# Nanobody substitutions against a ribonuclease P protein

A phenylalanine projects from a helix of the ribonuclease P protein component of Phycisphaerae, beside a set of strands bearing both hydrophobic and basic side chains. This surface was the binding site for a designed nanobody of 116 residues. All structures and outcomes described here are computational predictions, and none comes from an assay.

Target sequence: MLFSRKARLTSKDDFARMFSEGTRKKSGPLLVYRRENELDRARLGLSVPKRVGNAVVRNLIKRRCREAFRALQHDLPGLDIMVTVRFHSPLPMESYKKLIVDGISK

Starting nanobody: QVQLQESGGGLVQAGGSLRLSCVASGRISSLIHMVWFRQAPGKERKFVAAIWDGQRVYAESVKGRFTISRDNAKNTVHLQMNSLKPEDTAVYYCHSVDSSSFREYWGKGTQVTVSS

Predicted complex (target, then binder):
């Protein structure tokens, strides 16, 4: 299943609602924000700051986080999820999957 | 350890403008984002504006009137506040998260008062 445009959290209004209503939790090298949405699907927004590494490293982290989310997507409720990362060595997709699950748990 | 300090608040007539600044100092490795919140007396603290992943994000109540910006060289974030209304009266707080520790920091706030 593809990482579709519907699964992306890109609207500035949705980011604003996250900062207004959402909660956040540390999960290893991830800071995970979550907010219930009114949709029938989960959505993901990613931020990988430049200080985390060069473009190759940052793109690898982004790709693996997106792959991890895609593997979770059909089992998730209607959640908007924002993820940012601190400096770390890129992890396997399965590790990001576990970290995201931890980050969105109450 | 990081310290956040807001400045630029004051008393202004409705329709006027103010420019707030938030300067981050101390042992800064990098800040993930800078967020403005405001709190009117007896009310909950409310989101105003943020920079997240290079994107400028605004609460609906201030969209088109307020502009958030960042001075890359000085670890400073600004909030340009135009067309001010009495309902904008509040203490404005700067908030950020350290990228190394994920520790949260809040400034002490700066008062903005908009008279009719």
């Amino acid at each position: 299943m593809l990482f579709s445009r519907k699964a992306r959290l890109t609207s500035k209004d949705d980011f604003a609602r996250m900062f207004s209503e959402g909660t956040r939790k540390k999960s290893g090298p991830l800071l995970v924000y979550r907010r219930e949405n009114e949709l029938d699907r989960a959505r993901l927004g990613l931020s990988v700051p430049k200080r985390v590494g060069n473009a190759v490293v940052r793109n690898l982290i982004k790709r693996r986080c997106r792959e991890a989310f895609r593997a979770l997507q059909h089992d998730l409720p209607g959640l908007d999820i924002m993820v940012t990362v601190r400096f770390h060595s890129p992890l396997p997709m399965e590790s990001y999957k576990k970290l995201i699950v931890d980050g969105i748990s109450k | 350890q990081v310290q956040l300090q807001e400045s630029g608040g004051g008393l202004v007539q409705a329709g006027g403008s103010l420019r707030l600044s938030c300067v981050a100092s101390g042992r800064i490795s990098s800040l993930i984002h800078m967020v403005w919140f405001r709190q009117a007396p007896g009310k909950e603290r409310k989101f105003v504006a943020a920079i997240w992943d290079g994107q400028r994000v605004y609460a609906e109540s201030v969209k088109g009137r307020f502009t958030i910006s960042r001075d890359n060289a000085k670890n400073t974030v600004h909030l340009q506040m135009n067309s001010l209304k009495p309902e904008d009266t509040a203490v404005y707080y700067c908030h950020s998260v350290d990228s190394s520790s994920f520790r949260e920091y809040w400034g002490k706030g700066t008062q903005v008062t908009v008279s009719s």

Residues are numbered sequentially along each chain, without an antibody numbering scheme.

In the starting model, that phenylalanine, the target's F19, was surrounded by the binder's V35, F47, A50 and W52. The binder's CDR2 loop also reached the target's F15 and S47. In CDR3, F102 lay against the target's K26, P29, L30, L31, V85 and R86, while E104 formed a salt bridge with the target's R24. Each mutant was built on the best design so far and compared with it.

## CDR3 and the target's arginines

With S99A/S100D in CDR3, the binder's predicted engagement with the target was enhanced. The binder's A99 gave up the serine's hydrogen bond to the target's R51 but still rested against it. D100 made a backbone hydrogen bond with the target's R86, which S100 had only brushed. An acidic residue plausibly suited this arginine-rich edge, although the substitutions were not tested separately. Both were carried forward.

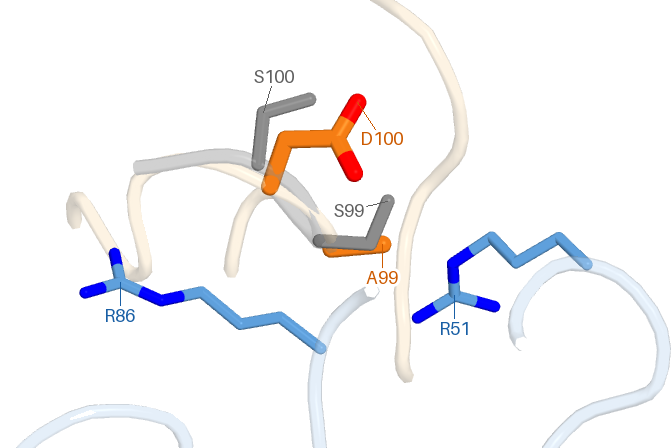
S99A/S100D near the target's R51 and R86, with old side chains in gray, new ones in orange and target residues in blue. Dashes in these pictures mark polar contacts in a single prediction; some don't hold up in repeat predictions, and the text doesn't count them.

Once Y58V/A99T/E104D was introduced, the modelled interaction weakened. In CDR3, T99 leaned on the target's R86 instead of R51, while the shorter D104 kept the salt bridge to the target's R24 but no longer lay snugly against it. Position 58, in CDR2, remained marginal. The binder's D53 also lost its hydrogen bond to the target's S47, so the cost may have been spread across the interface. The mutant was discarded.

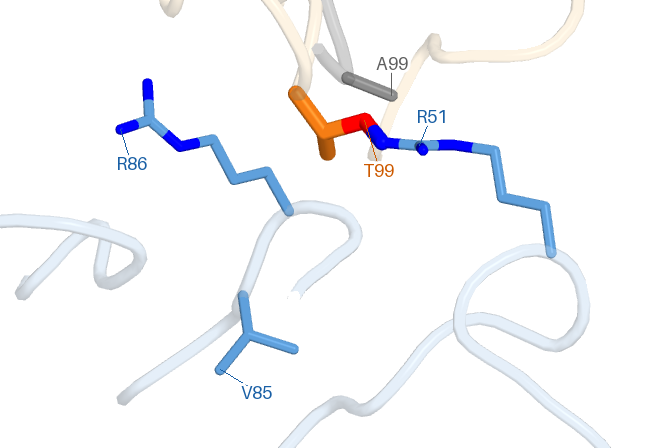
A99T with the target's R51, V85 and R86.

The computed effect of D100N/S101D/F102H, all in CDR3, was strongly unfavorable. N100 lost the backbone hydrogen bond to the target's R86, and D101 stayed as peripheral as the serine. H102 found hydrogen bonds to the target's K26 and L30 but let go of P29 and V85. A smaller, more polar ring may have covered this largely hydrophobic patch less well, and the charge at position 100 was gone too. None of the substitutions was kept.

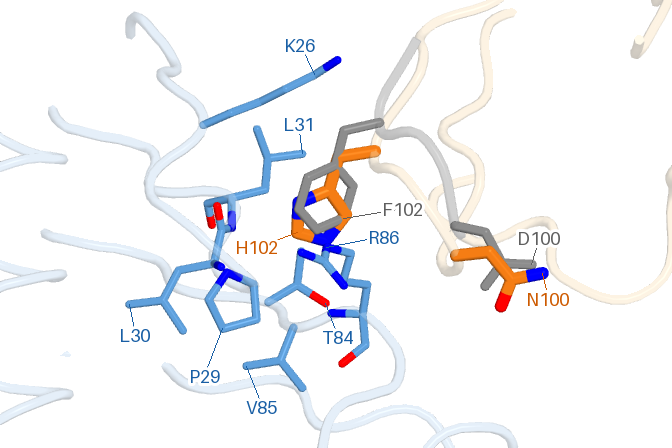
F102H/D100N beside the target's K26, P29, L30, L31, T84, V85 and R86.

## The helix face and the neighboring strands

Next, I32A/Q55M/V57L raised predicted binding. In CDR2, M55 settled against the target's F15, whereas the glutamine had only grazed K12. L57 added the target's K12 and F19 to the valine's contacts with F15 and A16. In CDR1, A32 largely withdrew from the target's T84, which now formed a hydrogen bond with the binder's W52. Fuller hydrophobic coverage of the helix was a likely contributor, and this mutant became the best design so far.

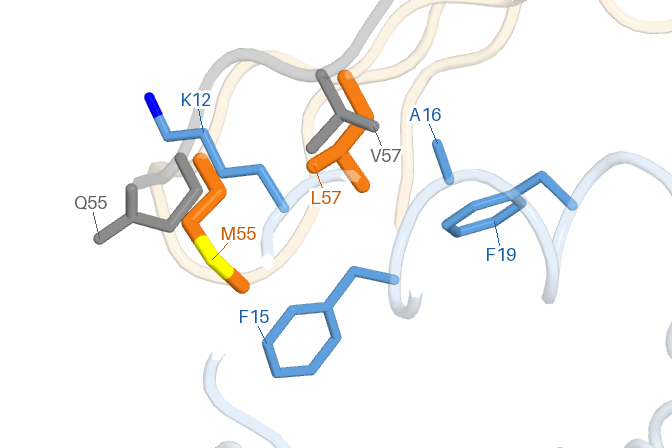
V57L/Q55M with the target's K12, F15, A16 and F19.

For V97Q/F102Y in CDR3, the predicted verdict was strongly destabilizing for binding. Q97 formed a hydrogen bond to the target's R24, but Y102 held only K26 and L31 of the phenylalanine's patch on the target. The whole binder shifted, losing the hydrogen bonds from its H95 to the target's R24 and from its W52 to the target's T84. The added polar groups may have been hard to accommodate in the earlier pose. Neither was retained.

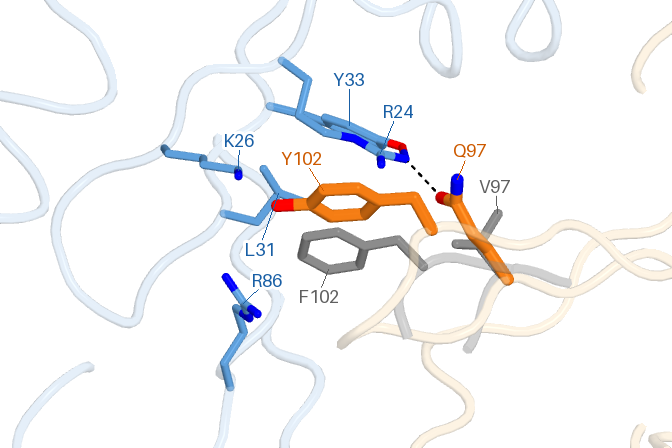
F102Y/V97Q near the target's R24, K26, L31, Y33 and R86, with the old binder laid onto the new pose.

## Around the target's F19

The S30D/A50K/W52F mutant was predicted to bind far worse and was dropped. It could not be placed reliably on the target, so its contacts were unknown. Previously, S30 in CDR1 had only skimmed the target's R51, while A50 and W52 in CDR2 had both touched the target's F19. A long, charged lysine may have crowded that hydrophobic spot, and phenylalanine lacked the donor that tryptophan had offered the target's T84.

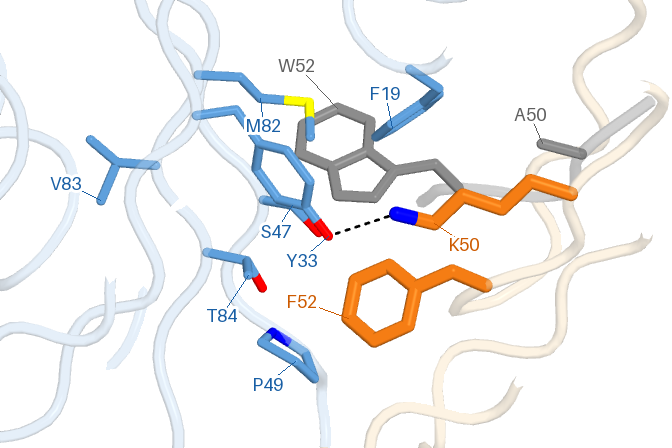
W52F/A50K with the target's F19, Y33, S47, P49, M82, V83 and T84.

When the binder took on H33S/W52Y, its predicted engagement improved. Y52 preserved the tryptophan's contacts with the target's F15, F19, S47 and M82, along with the hydrogen bond to T84. In CDR1, the small S33 gave up the histidine's close contacts, including a hydrogen bond to the target's Y33, while the binder's M55 gained the target's K12. The contacts did not clearly explain the gain, though smaller side chains may have eased the fit. Both substitutions stayed.

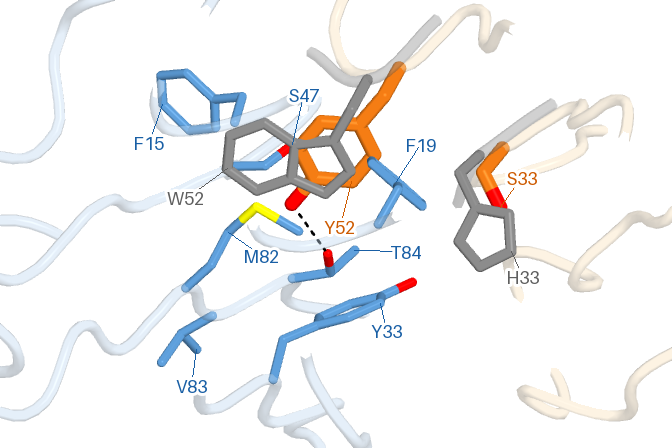
W52Y/H33S among the target's F15, F19, Y33, S47, M82, V83 and T84.

## The aromatic contacts of CDR2 and CDR3

After R56Y/Y58F/F102Y was introduced, the computed interaction weakened sharply. The binder's positions 56 and 58 remained at the fringe of the target's helix. Y102 kept most of the phenylalanine's contacts and added hydrogen bonds to the target's backbone at P29, T84 and R86. Those bonds did not rescue the mutant, perhaps because burying a hydroxyl means stripping away its water. The best design so far was unchanged.

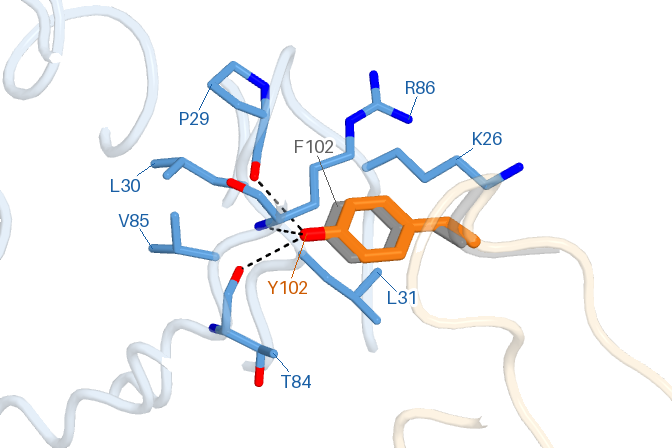
F102Y with the target's K26, P29, L30, L31, T84, V85 and R86.

Y52I/D53S in CDR2 had a strongly unfavorable effect on predicted binding and was rejected. Of the tyrosine's partners on the target, I52 retained only F19, and the hydrogen bond to T84 disappeared. S53 still hydrogen-bonded to the target's S47 but sat less closely against it. The binder's V35, M55 and L57 also lost contacts with the helix, suggesting that a short, branched side chain could not stand in for the ring.

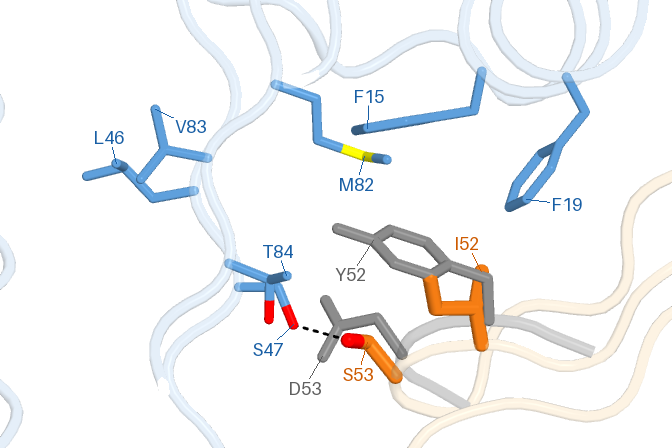
Y52I/D53S beside the target's F15, F19, L46, S47, M82, V83 and T84.

In turn, D53T/D100S/F102W lowered predicted binding. T53 lost the aspartate's hydrogen bond to the target's S47, and S100 lost the salt bridge that D100 had by then formed with the target's R51. W102 covered the phenylalanine's patch, reached the target's V85 and added hydrogen bonds. Either the larger ring was no real improvement or the loss of the aspartates outweighed it. The mutant was set aside.

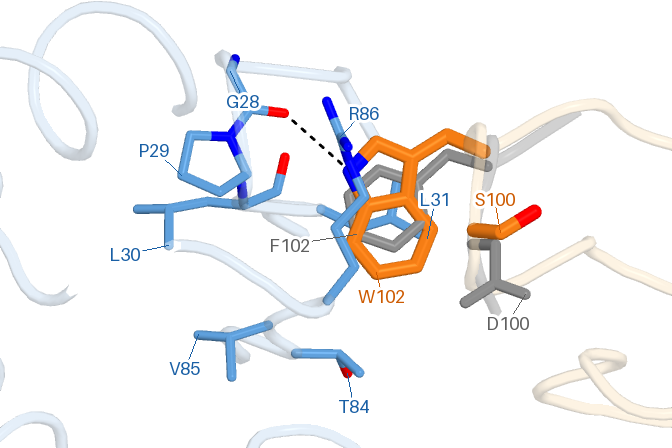
F102W/D100S with the target's G28, P29, L30, L31, T84, V85 and R86.

## The CDR2 pocket and the edge of CDR3

Y52K/R56N/S101T was computed to be highly destabilizing for the complex. The binder's K52 still touched the target's F19 and M82 but lost F15, S47 and the hydrogen bond to T84. A flexible, positively charged chain probably suited this mostly nonpolar pocket poorly. N56 stayed peripheral, and T101 lost the backbone hydrogen bond that S101 had been making with the target's R86. Nothing was carried forward.

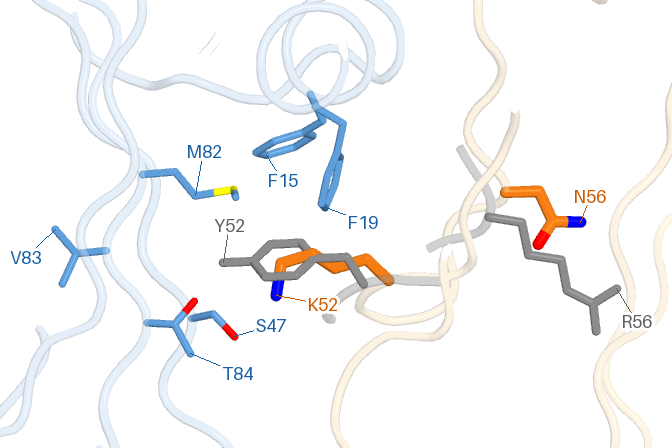
Y52K/R56N with the target's F15, F19, S47, M82, V83 and T84.

The Y58F/S101H mutant brought neither a clear gain nor a clear loss in predicted binding. F58, like the tyrosine, only grazed the target's A16. H101 exchanged a backbone hydrogen bond with the target's R86 for one with K26. The binder's D100 also lost its bond to R86, while its F102 gained the target's V85. These small changes may have offset each other, and the mutant was not adopted.

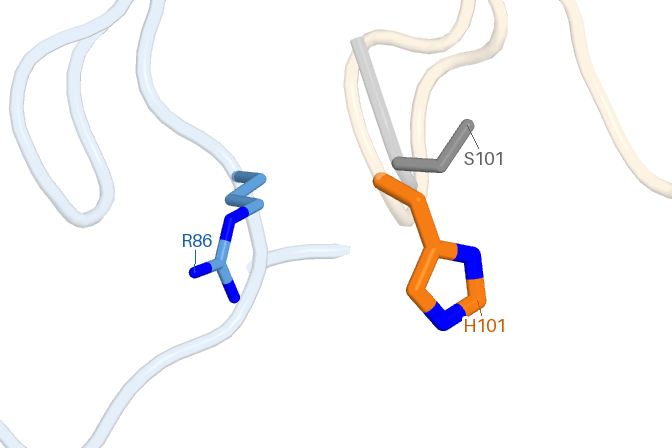
S101H next to the target's R86.

With Y52P/L57D/R103K, the binder's expected engagement was severely impaired, and no trustworthy arrangement of the complex emerged. Proline removed the ring and hydroxyl at position 52 and could have distorted CDR2. Aspartate put a charge where L57 had covered the target's F15, A16 and F19. R103, in CDR3, had made no consistent contact, so the CDR2 substitutions were the likelier causes. All were discarded.

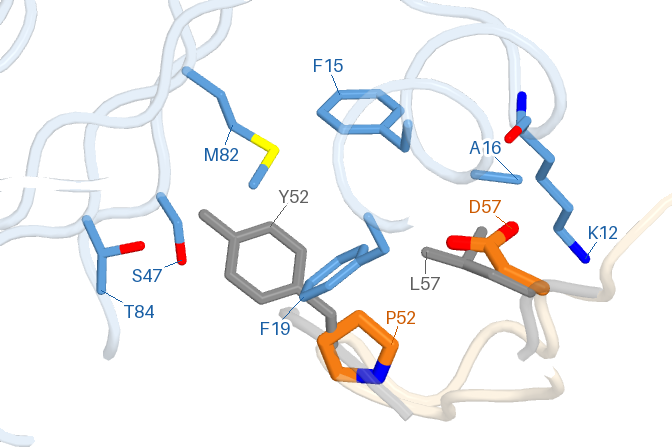
Y52P/L57D laid onto the earlier design's pose, with the target's K12, F15, A16, F19, S47, M82 and T84.

## CDR1 and contacts across the site

Once S30D/L31F/V97I was in place, the predicted interaction strengthened. In CDR3, I97 rested firmly against the target's R24 and L31, which valine had scarcely reached. In CDR1, D30 remained only loosely near the target's R51, and F31, like the leucine before it, made no lasting contact. The isoleucine's extra carbon offered the most visible explanation, though the CDR1 substitutions could have helped indirectly. This became the best design so far.

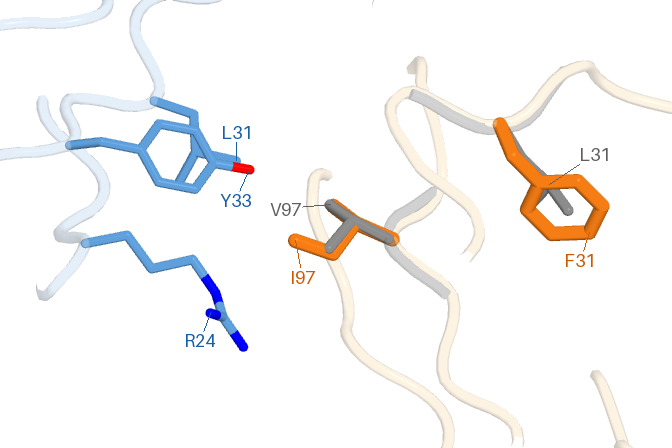
V97I/L31F near the target's R24, L31 and Y33.

The modelled effect of D30S/Y52L/S101Q was markedly unfavorable. The binder's L52 reached the target's F19, S47 and M82 but missed F15 and could not hydrogen-bond to T84, again suggesting that hydrophobicity alone was insufficient here. S30 drifted out of contact, Q101 lost the backbone bond to the target's R86, and the binder's D53 lost its bond to the target's S47. The mutant was rejected.

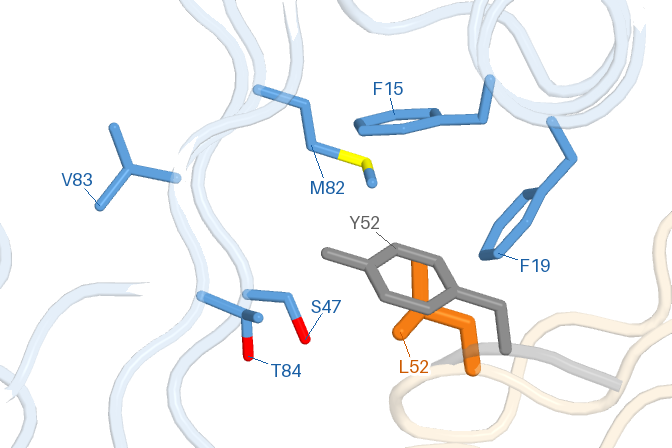
Y52L with the target's F15, F19, S47, M82, V83 and T84.

Here D30E/R56N kept predicted binding about steady. The binder's longer E30 reached the target's R51 and formed a salt bridge, while N56, like the arginine, only brushed the target's K12. A salt bridge at the rim may add little when water already solvates both partners well. The substitutions were not kept.

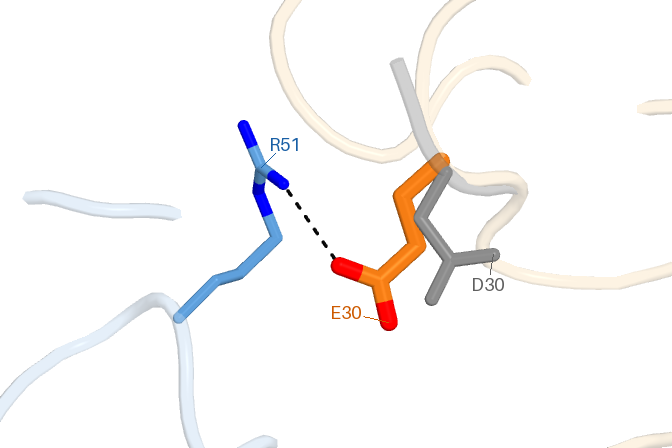
D30E beside the target's R51.

## What the predictions favor at this site

The best design overall carried S30D/L31F/I32A/H33S/W52Y/Q55M/V57L/V97I/S99A/S100D. It was predicted to bind far better than the starting nanobody, and its interface was modelled with confidence.

Final nanobody: QVQLQESGGGLVQAGGSLRLSCVASGRISDFASMVWFRQAPGKERKFVAAIYDGMRLYAESVKGRFTISRDNAKNTVHLQMNSLKPEDTAVYYCHSIDADSFREYWGKGTQVTVSS

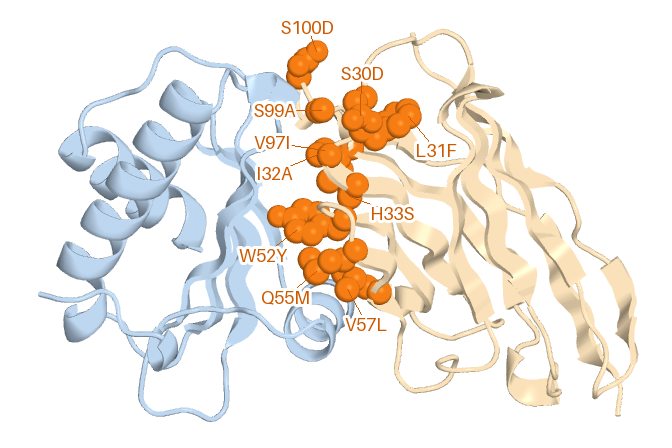
The whole final complex, with the target in pale blue, the binder in pale orange and side chains that differ from the start as orange spheres.

Because substitutions were always made in groups, these preferences are inferences. The predictions favored a binder anchored by aromatic residues at positions 52 and 102. Position 52 did best with tyrosine or tryptophan, rings that could span the target's F15, F19 and M82 while hydrogen-bonding to T84. Position 102 did best with phenylalanine against the target's K26, P29, L30, L31 and R86. Every mutant that replaced it with histidine, tyrosine or tryptophan fared worse, even with new hydrogen bonds.

Around these anchors, the models favored hydrophobic side chains: the binder's V35, F47, M55 and L57 over the target's helix, and I97 against the target's R24 and L31. Small residues were accommodated at binder positions 32, 33 and 99. The favored designs also held acidic residues at the border, with D53 facing the target's S47, D100 its R51 and E104 its R24. Binder positions 56 and 58 contributed little direct contact.

The predictions argued against non-aromatic residues at position 52, against charges at positions 50 and 57 beside the target's F19, and against trading a close hydrophobic fit for extra polar bonds.